# Nanobody substitutions against a DUF4440 protein

The target was a DUF4440 domain-containing protein from Candidatus Melainabacteria bacterium, possibly one domain of the full protein.

Target sequence: MDTTTVQYEIQVLEDKLVEAELRPDPNFFQTYLDDNAIMVNEGNAAMMKDKVVAAHQPGAGPKFTRVEMFDMQIIDHGTAAVVVCNGEYEMPGKTHKLKFTRTWVKKPEGWRIVSGTVA

Starting nanobody (VHH): QVQLQESGGGLVQAGGSLRLSCAASGSISSFNFVDWDRQAPGKQRELVATIFNDGTTNYADSVKGRFTISRDNAKNTVYLQMNSLKPEDTAVYYCNAILRIPGGFVLDYWGQGTQVTVSS

The two are predicted to dock like this:
């Protein structure tokens, strides 16, 4: 089965997201999180873009030594795409395994993450 | 689940000082950053000060030179030293802690707030 243009574009952005988690790189999230993005975790469903960007500033917190996303499915809906994947990340002495969804929407300025969940 | 508890608020005359404390039920050394925010009646909540994991700090212009944020990792506590207080500093002060999760997520913990009232 051939990869669609949307699937290719989103895979490139998802690879950049992984790099942005490792550096860390706040500019990726400043650009690619929509200003109205809803990211749901155990705390609450809220607009958290400013806090995500702040948390990716160099020196803002412990660095991850490894971040991987795998078993990724990218469901092409034309001007939107839904990503479902497993993720694994390491800090010194600790490995975490999580499941993610992310929804990307193509806007005039390009693709933006508009929502996600983590479990 | 981390819980945050503020203390140290109260009534003080203009020009006075207070020290606020934010005690965490878990290790604060893992947080990406801790903020102090404040909210006056009828106003939007505003960021006052931030302390990052590496110890760097940032302040709102309205409090620079008067307020100092600091932390004690052994006591799992973040402090806000407030000097030269003005009536416009009157607000409920909240501590807020942020922990990054990969994938564009953060965990966002809030305390219940402590009242600071500055009389003229």
């Amino acid at each position: 089965m051939d990869t669609t243009t949307v699937q290719y574009e989103i895979q490139v952005l998802e690879d950049k997201l992984v790099e942005a988690e490792l550096r860390p790189d706040p500019n990726f999230f400043q650009t690619y999180l929509d200003d109205n993005a809803i990211m749901v975790n155990e705390g609450n469903a809220a607009m958290m873009k400013d806090k995500v960007v702040a948390a990716h500033q160099p020196g803002a917190g412990p660095k991850f030594t490894r971040v991987e996303m795998f078993d990724m499915q990218i469901i092409d809906h034309g001007t939107a795409a839904v990503v479902v994947c497993n993720g694994e990340y390491e800090m010194p002495g600790k490995t975490h395994k999580l499941k993610f969804t992310r929804t990307w929407v193509k806007k005039p300025e390009g693709w933006r993450i508009v929502s996600g969940t983590v479990a | 689940q981390v819980q945050l508890q503020e203390s140290g608020g109260g009534l003080v005359q203009a020009g006075g000082s207070l020290r606020l404390s934010c005690a965490a039920s878990g290790s604060i050394s893992s947080f990406n950053f801790v903020d102090w925010d404040r909210q006056a009646p009828g106003k939007q909540r505003e960021l006052v000060a931030t302390i990052f994991n590496d110890g760097t700090t940032n302040y709102a212009d309205s409090v620079k030179g008067r307020f100092t944020i600091s932390r004690d990792n052994a006591k799992n506590t973040v402090y806000l030293q407030m000097n030269s207080l003005k009536p416009e500093d009157t607000a409920v002060y909240y501590c807020n802690a942020i922990l990054r999760i990969p994938g564009g997520f953060v965990l966002d913990y809030w305390g219940q707030g402590t009242q600071v009232t500055v009389s003229s």

Residues are numbered sequentially along each chain, not by an antibody scheme. Every structure here, and every rise, fall or lack of change in binding, was a computational estimate rather than a measurement.

The starting design sat mainly on its CDR3. Binder F105 lay against target M39, F100 and G116 to V118, while binder R100 paired with target E21 and hydrogen-bonded to H56. From CDR1, N32 and F33 covered the target helix around A55, and CDR2 met the target's G59 to G61 loop. Each candidate was built on and compared with the best design so far, called the reference.

## 1. G104E

G104E sent computed binding sharply down. This CDR3 glycine had hydrogen-bonded through its backbone to target E21, and the variant could not be placed with confidence. Glutamate may have been hard to accommodate beside another acid in this version of the loop.

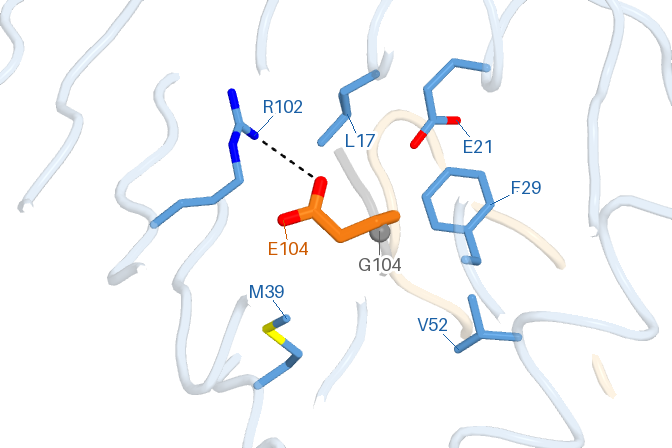
Binder G104E near target E21, F29, M39 and R102, with the old side chain gray, the new one orange and target residues blue. Dashes in these pictures mark polar contacts in a single prediction; the text follows the consensus of the predictions, so the two can differ.

## 2. F105L

With F105L in CDR3, computed binding fell steeply. The phenylalanine had spanned target M39, F100, G116, T117 and V118. Leucine may have fitted that largely nonpolar surface less well, but no reliable pose emerged to show it.

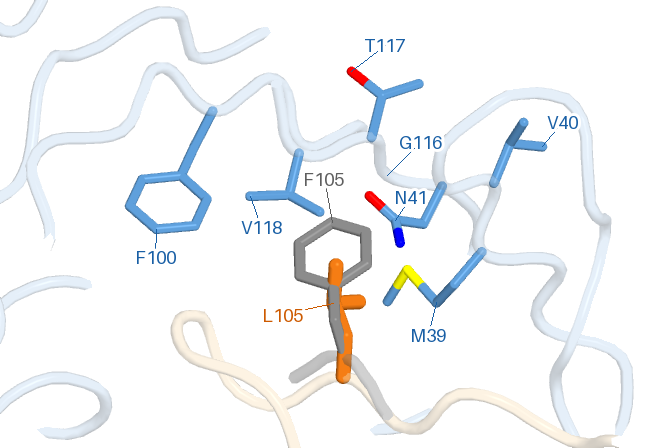
Binder F105L with target M39, F100 and G116 to V118.

## 3. P102G and L107R

The CDR3 pair P102G and L107R drove computed binding far up, and the candidate became the reference. Proline had rested on target E21, F64 and Y89, and leucine on N41, whereas both replacements only grazed the target. Binder G103 gained a backbone hydrogen bond to target Y89, although binder R100 lost its salt bridge to E21. A more flexible loop may have settled better, but neither substitution was tested alone.

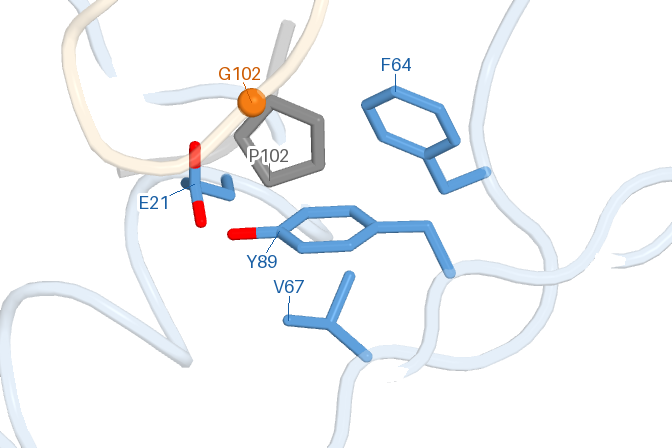
Binder P102G with target E21, F64 and Y89.

## 4. N53D, D54R and F105P

Combining N53D, D54R and F105P brought computed binding down heavily. In CDR2, N53 and D54 had lain along target G59 to G61, while F105 covered the patch around target M39. Proline removes an aromatic ring and constrains the backbone, but with no trustworthy pose the loss could not be assigned.

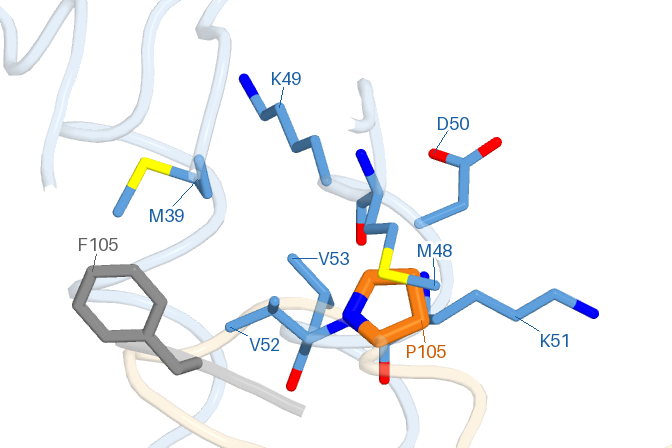
Binder F105P, with the variant laid onto the earlier design's pose, near target M39, M48, K51 and V52.

## 5. N53K, D54L and R100W

Computed binding dropped a long way with N53K, D54L and R100W. Binder K53 found the backbone of target G59, but L54 lost the backbone bond that aspartate had made there. Binder R100 had hydrogen-bonded to target H56 and the backbones of E21 and P62, whereas tryptophan merely leaned on V52 and H56. Losing that polar network was a plausible contributor.

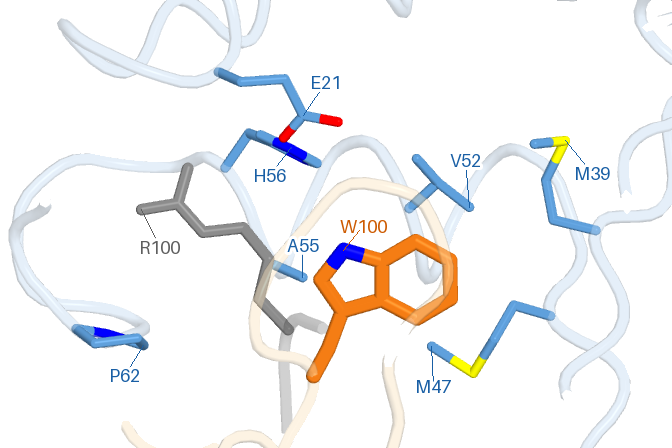
Binder R100W with target E21, V52, H56 and P62.

## 6. D54G and R107V

D54G with R107V took computed binding far down and left the pose uncertain. Binder D54 had bonded backbone to backbone with target G59, while R107 only brushed N41 and E42. Glycine could have loosened the CDR2 turn, and valine removed a positive charge near an acid, but these effects were not separated.

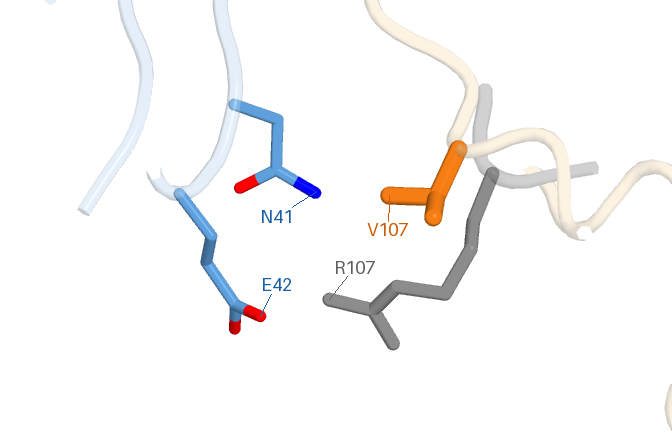
Binder R107V with target N41 and E42.

## 7. N32V

After N32V in CDR1, computed binding went down markedly. Valine still touched target A55 and A60, but could not reproduce asparagine's hydrogen bonds to the backbone of A60 and G61. Binder R100 also lost its bond to target H56. The exposed backbone of this target loop appeared to prefer a polar partner.

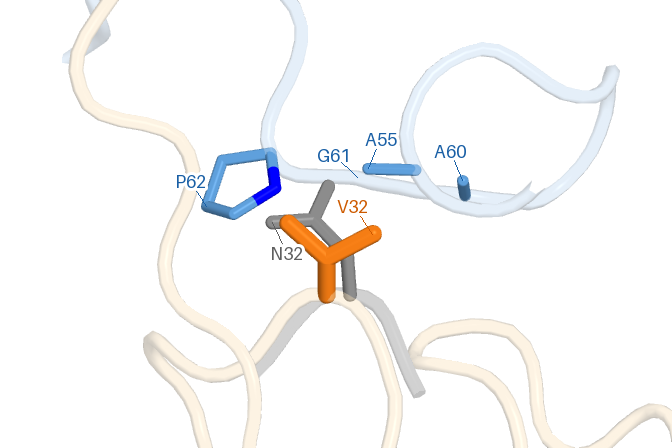
Binder N32V with target A55, A60, G61 and P62.

## 8. T50R

T50R moved computed binding up and was carried into the reference. This CDR2 threonine had made no lasting target contact, and arginine placed a positive charge near target K51, which would normally be unfavorable. Binder N53 regained a backbone bond with target A60, and binder N32 moved its hydrogen bonding to A55. The new residue's own contacts did not explain the gain.

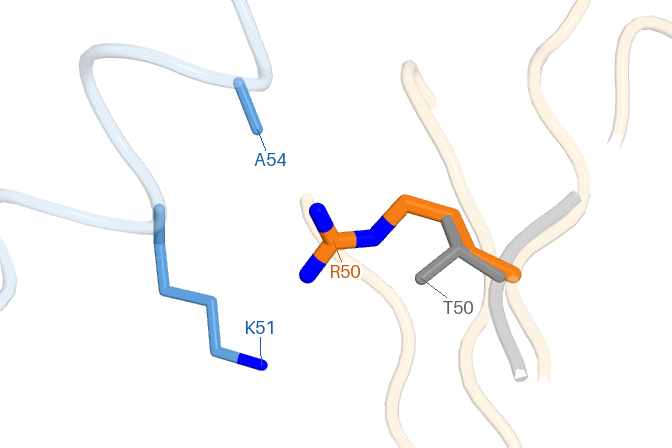
Binder T50R with target K51 and A54.

## 9. G104E, F105Y and V106A

Together, G104E, F105Y and V106A pushed computed binding far down. The glutamate formed a salt bridge with target R102 but also sat close to the like charge of E21. Tyrosine lost phenylalanine's contact with target F100, and alanine gave up valine's contacts with M48, K51 and V52, touching M47 and bonding to N41 instead. CDR3 seemed to have shifted into a poorer fit.

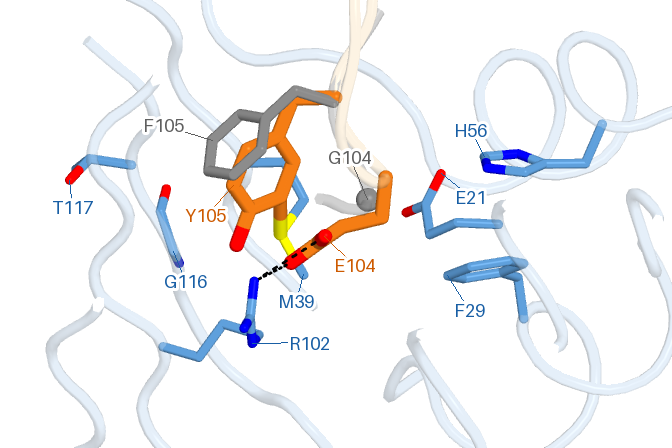
Binder F105Y and G104E with target E21, F29, M39, R102 and G116.

## 10. N32L, F33I and D54V

A large fall in computed binding followed N32L, F33I and D54V. Leucine kept nonpolar contact around target A55 but lost asparagine's hydrogen bond, isoleucine no longer reached K51, and valine lacked the backbone bond to G59. The result echoed N32V, although any of the substitutions could have contributed.

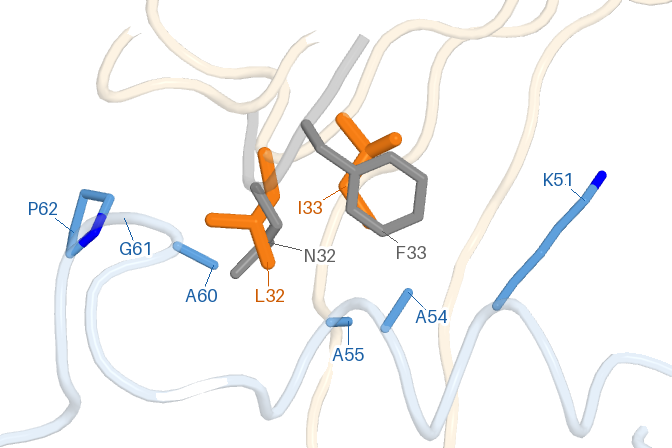
Binder N32L and F33I with target K51, A54, A55 and A60.

## 11. F31L, F33W and G102E

F31L, F33W and G102E lowered computed binding greatly. Binder position 31 remained peripheral, and tryptophan kept phenylalanine's contacts with target K51, A54 and A55. Glutamate reached target F64, Y89 and L98 and hydrogen-bonded to H96, but CDR2 lost its backbone bonds to G59 and A60. That loss, or a charge among nonpolar side chains, may have outweighed the added contact.

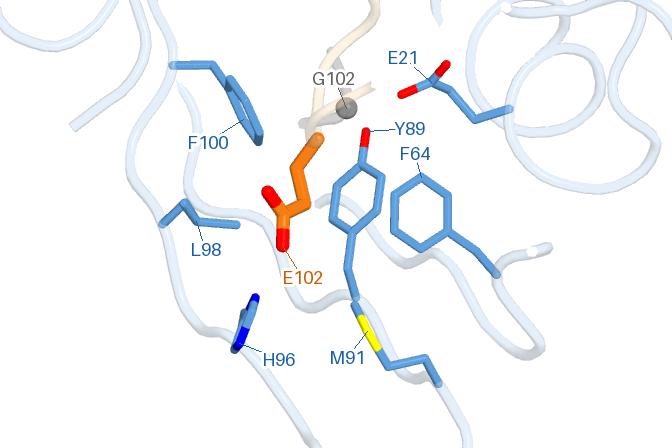
Binder G102E with target F64, Y89, H96 and L98.

## 12. R50M

Computed binding went down sharply on making R50M. Methionine removed the like charge beside target K51 and only skimmed A54, while binder N53 lost its backbone bond to target A60. As with T50R, arginine was favored for reasons the direct contacts did not reveal.

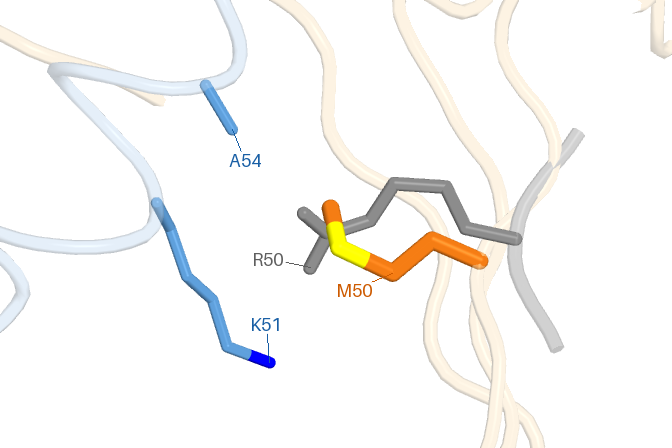
Binder R50M with target K51 and A54.

## 13. S30G, N32H and F105V

S30G, N32H and F105V left computed binding about level, so the reference stayed. Binder position 30 remained marginal, and histidine replaced asparagine's bond to the backbone of target A55 with one to P62. Valine touched only M39 and V118 of the patch that phenylalanine had covered, while binder I101 also settled against target V118. An aromatic ring at 105 was thus dispensable in this combination, possibly through compensation.

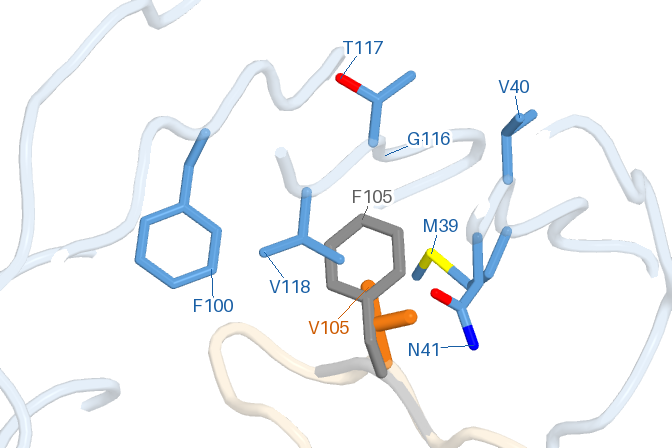
Binder F105V with target M39, F100 and G116 to V118.

## 14. L99Q

L99Q made no appreciable difference to computed binding and was not kept at this stage. Neither side chain at this CDR3 position had lasting contact with the target, which probably explained the tolerance. Nearby, binder I101 came to rest on target L98.

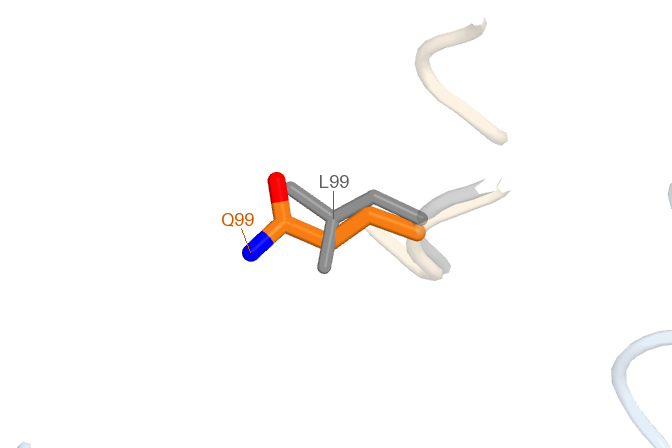
Binder L99Q, with no target residue close enough to be drawn.

## 15. G104E

On the current reference, G104E held computed binding roughly steady and was not adopted. Where glycine had made only glancing contact, glutamate lay against target F29, L33 and M39 and formed a salt bridge with R102. Desolvating the charge may have offset these gains. The contrast with candidate 1 suggested that the intervening substitutions had changed what this position could accept.

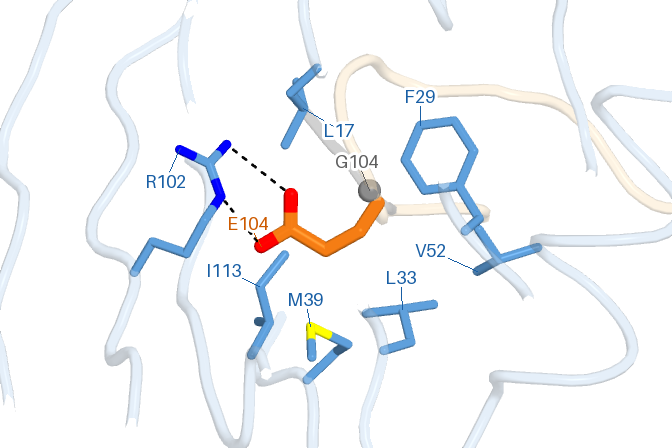
Binder G104E with target F29, L33, M39 and R102.

## 16. I98V

Computed binding was essentially unchanged by I98V, and the reference was retained. The shorter CDR3 side chain still lay against target K51, and binder D108 gained a salt bridge to that lysine. Isoleucine's extra methyl group appeared to matter little.

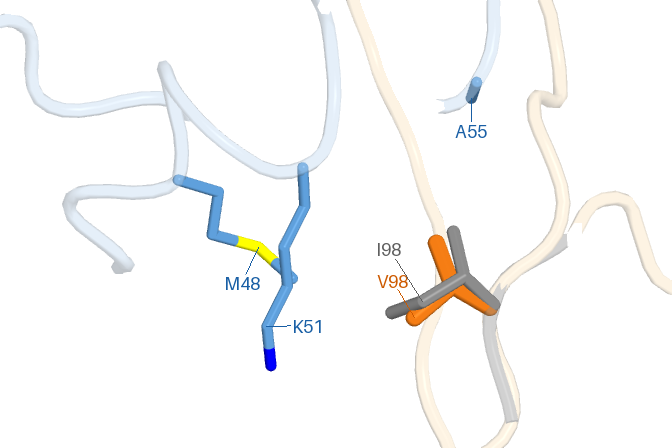
Binder I98V with target M48, K51 and A55.

## 17. R50N and I101S

With R50N and I101S, computed binding went far down and no dependable pose was found. Binder R50 had sat near target K51, and I101 had lightly touched N41, F64 and L98. The fall agreed with the earlier preference for arginine, though losing a nonpolar CDR3 side chain may also have mattered.

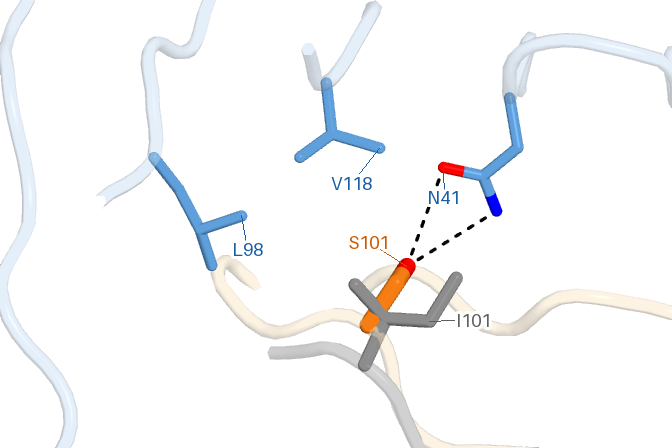
Binder I101S with target N41, L98 and V118.

## 18. N32T, F33W and G102P

N32T, F33W and G102P brought computed binding down. Threonine hydrogen-bonded to the backbone of target G61 rather than A55, and tryptophan lost contact with K51. Proline recovered its original contacts with target E21, F64 and Y89, but binder G103 lost its backbone bonds to target Y89 and R102. This was consistent with a benefit from glycine at binder position 102, without isolating it.

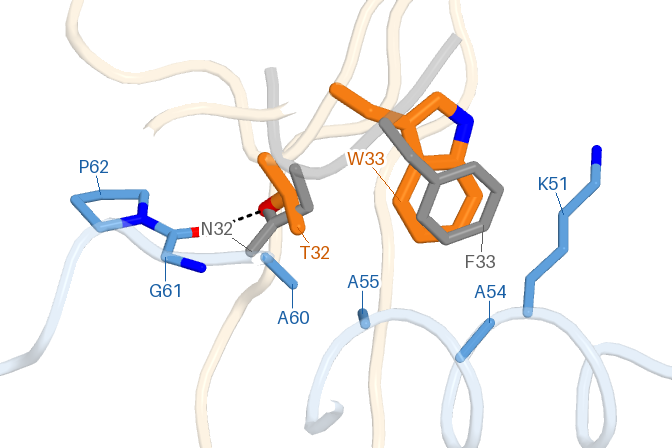
Binder N32T and F33W with target K51, A54, A55 and G61.

## 19. V34I, L99Q and G104E

Computed binding went up with V34I, L99Q and G104E, and all were carried forward. Binder positions 34 and 99 had no lasting target contact before or after. The glutamate again lay against target F29, L33 and M39 and paired with R102, while binder I101 gained a backbone bond to target H96. L99Q and G104E had each been neutral on this reference, so the gain probably came from V34I or from the combination.

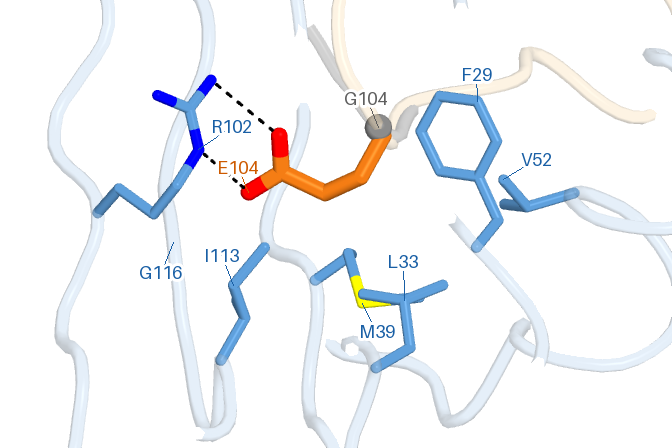
Binder G104E with target F29, L33, M39 and R102.

## The final design and the target's preferences

Candidate 19 was the best overall, carrying V34I, T50R, L99Q, P102G, G104E and L107R. Its computed binding was far above that of the start, and its interface was predicted with confidence.

Final sequence: QVQLQESGGGLVQAGGSLRLSCAASGSISSFNFIDWDRQAPGKQRELVARIFNDGTTNYADSVKGRFTISRDNAKNTVYLQMNSLKPEDTAVYYCNAIQRIGGEFVRDYWGQGTQVTVSS

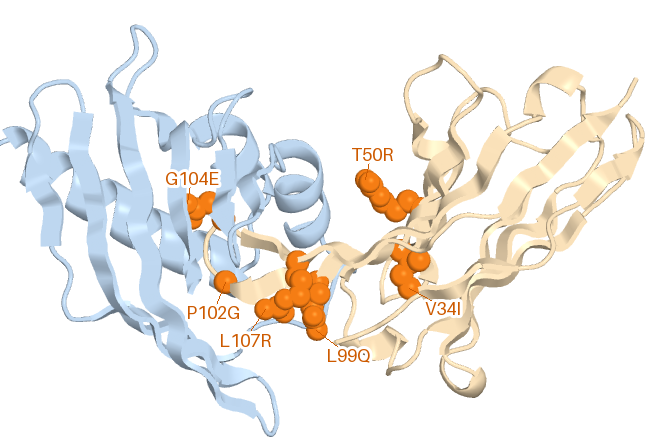
The whole final complex, with the target pale blue, the binder pale orange and side chains that differ from the start as orange spheres.

The predictions favored an interface carried by CDR3. Phenylalanine at binder position 105 covered the target's M39, F100 and V118 patch, although valine was tolerated in one combination. Binder R100 supplied hydrogen bonds to target H56 and the E21 backbone. The best designs had glycine at 102 and arginine at 107, which arrived together. Glutamate at 104 could pair with target R102, but its value depended on the surrounding binder sequence.

Outside CDR3, the predictions favored a hydrogen-bonding side chain at binder position 32, with asparagine best supported, and retaining F33 against the target helix and N53 and D54 along the G59 to G61 loop. Arginine was preferred at 50 despite nearby target K51, which binder D35, N96 and I98 engaged in the final model.

The choices to avoid, on these predictions, were aliphatic residues at binder position 32, leucine at 105, replacement of R50, and combinations that disrupted R100's hydrogen bonds or CDR2's backbone bond to target G59.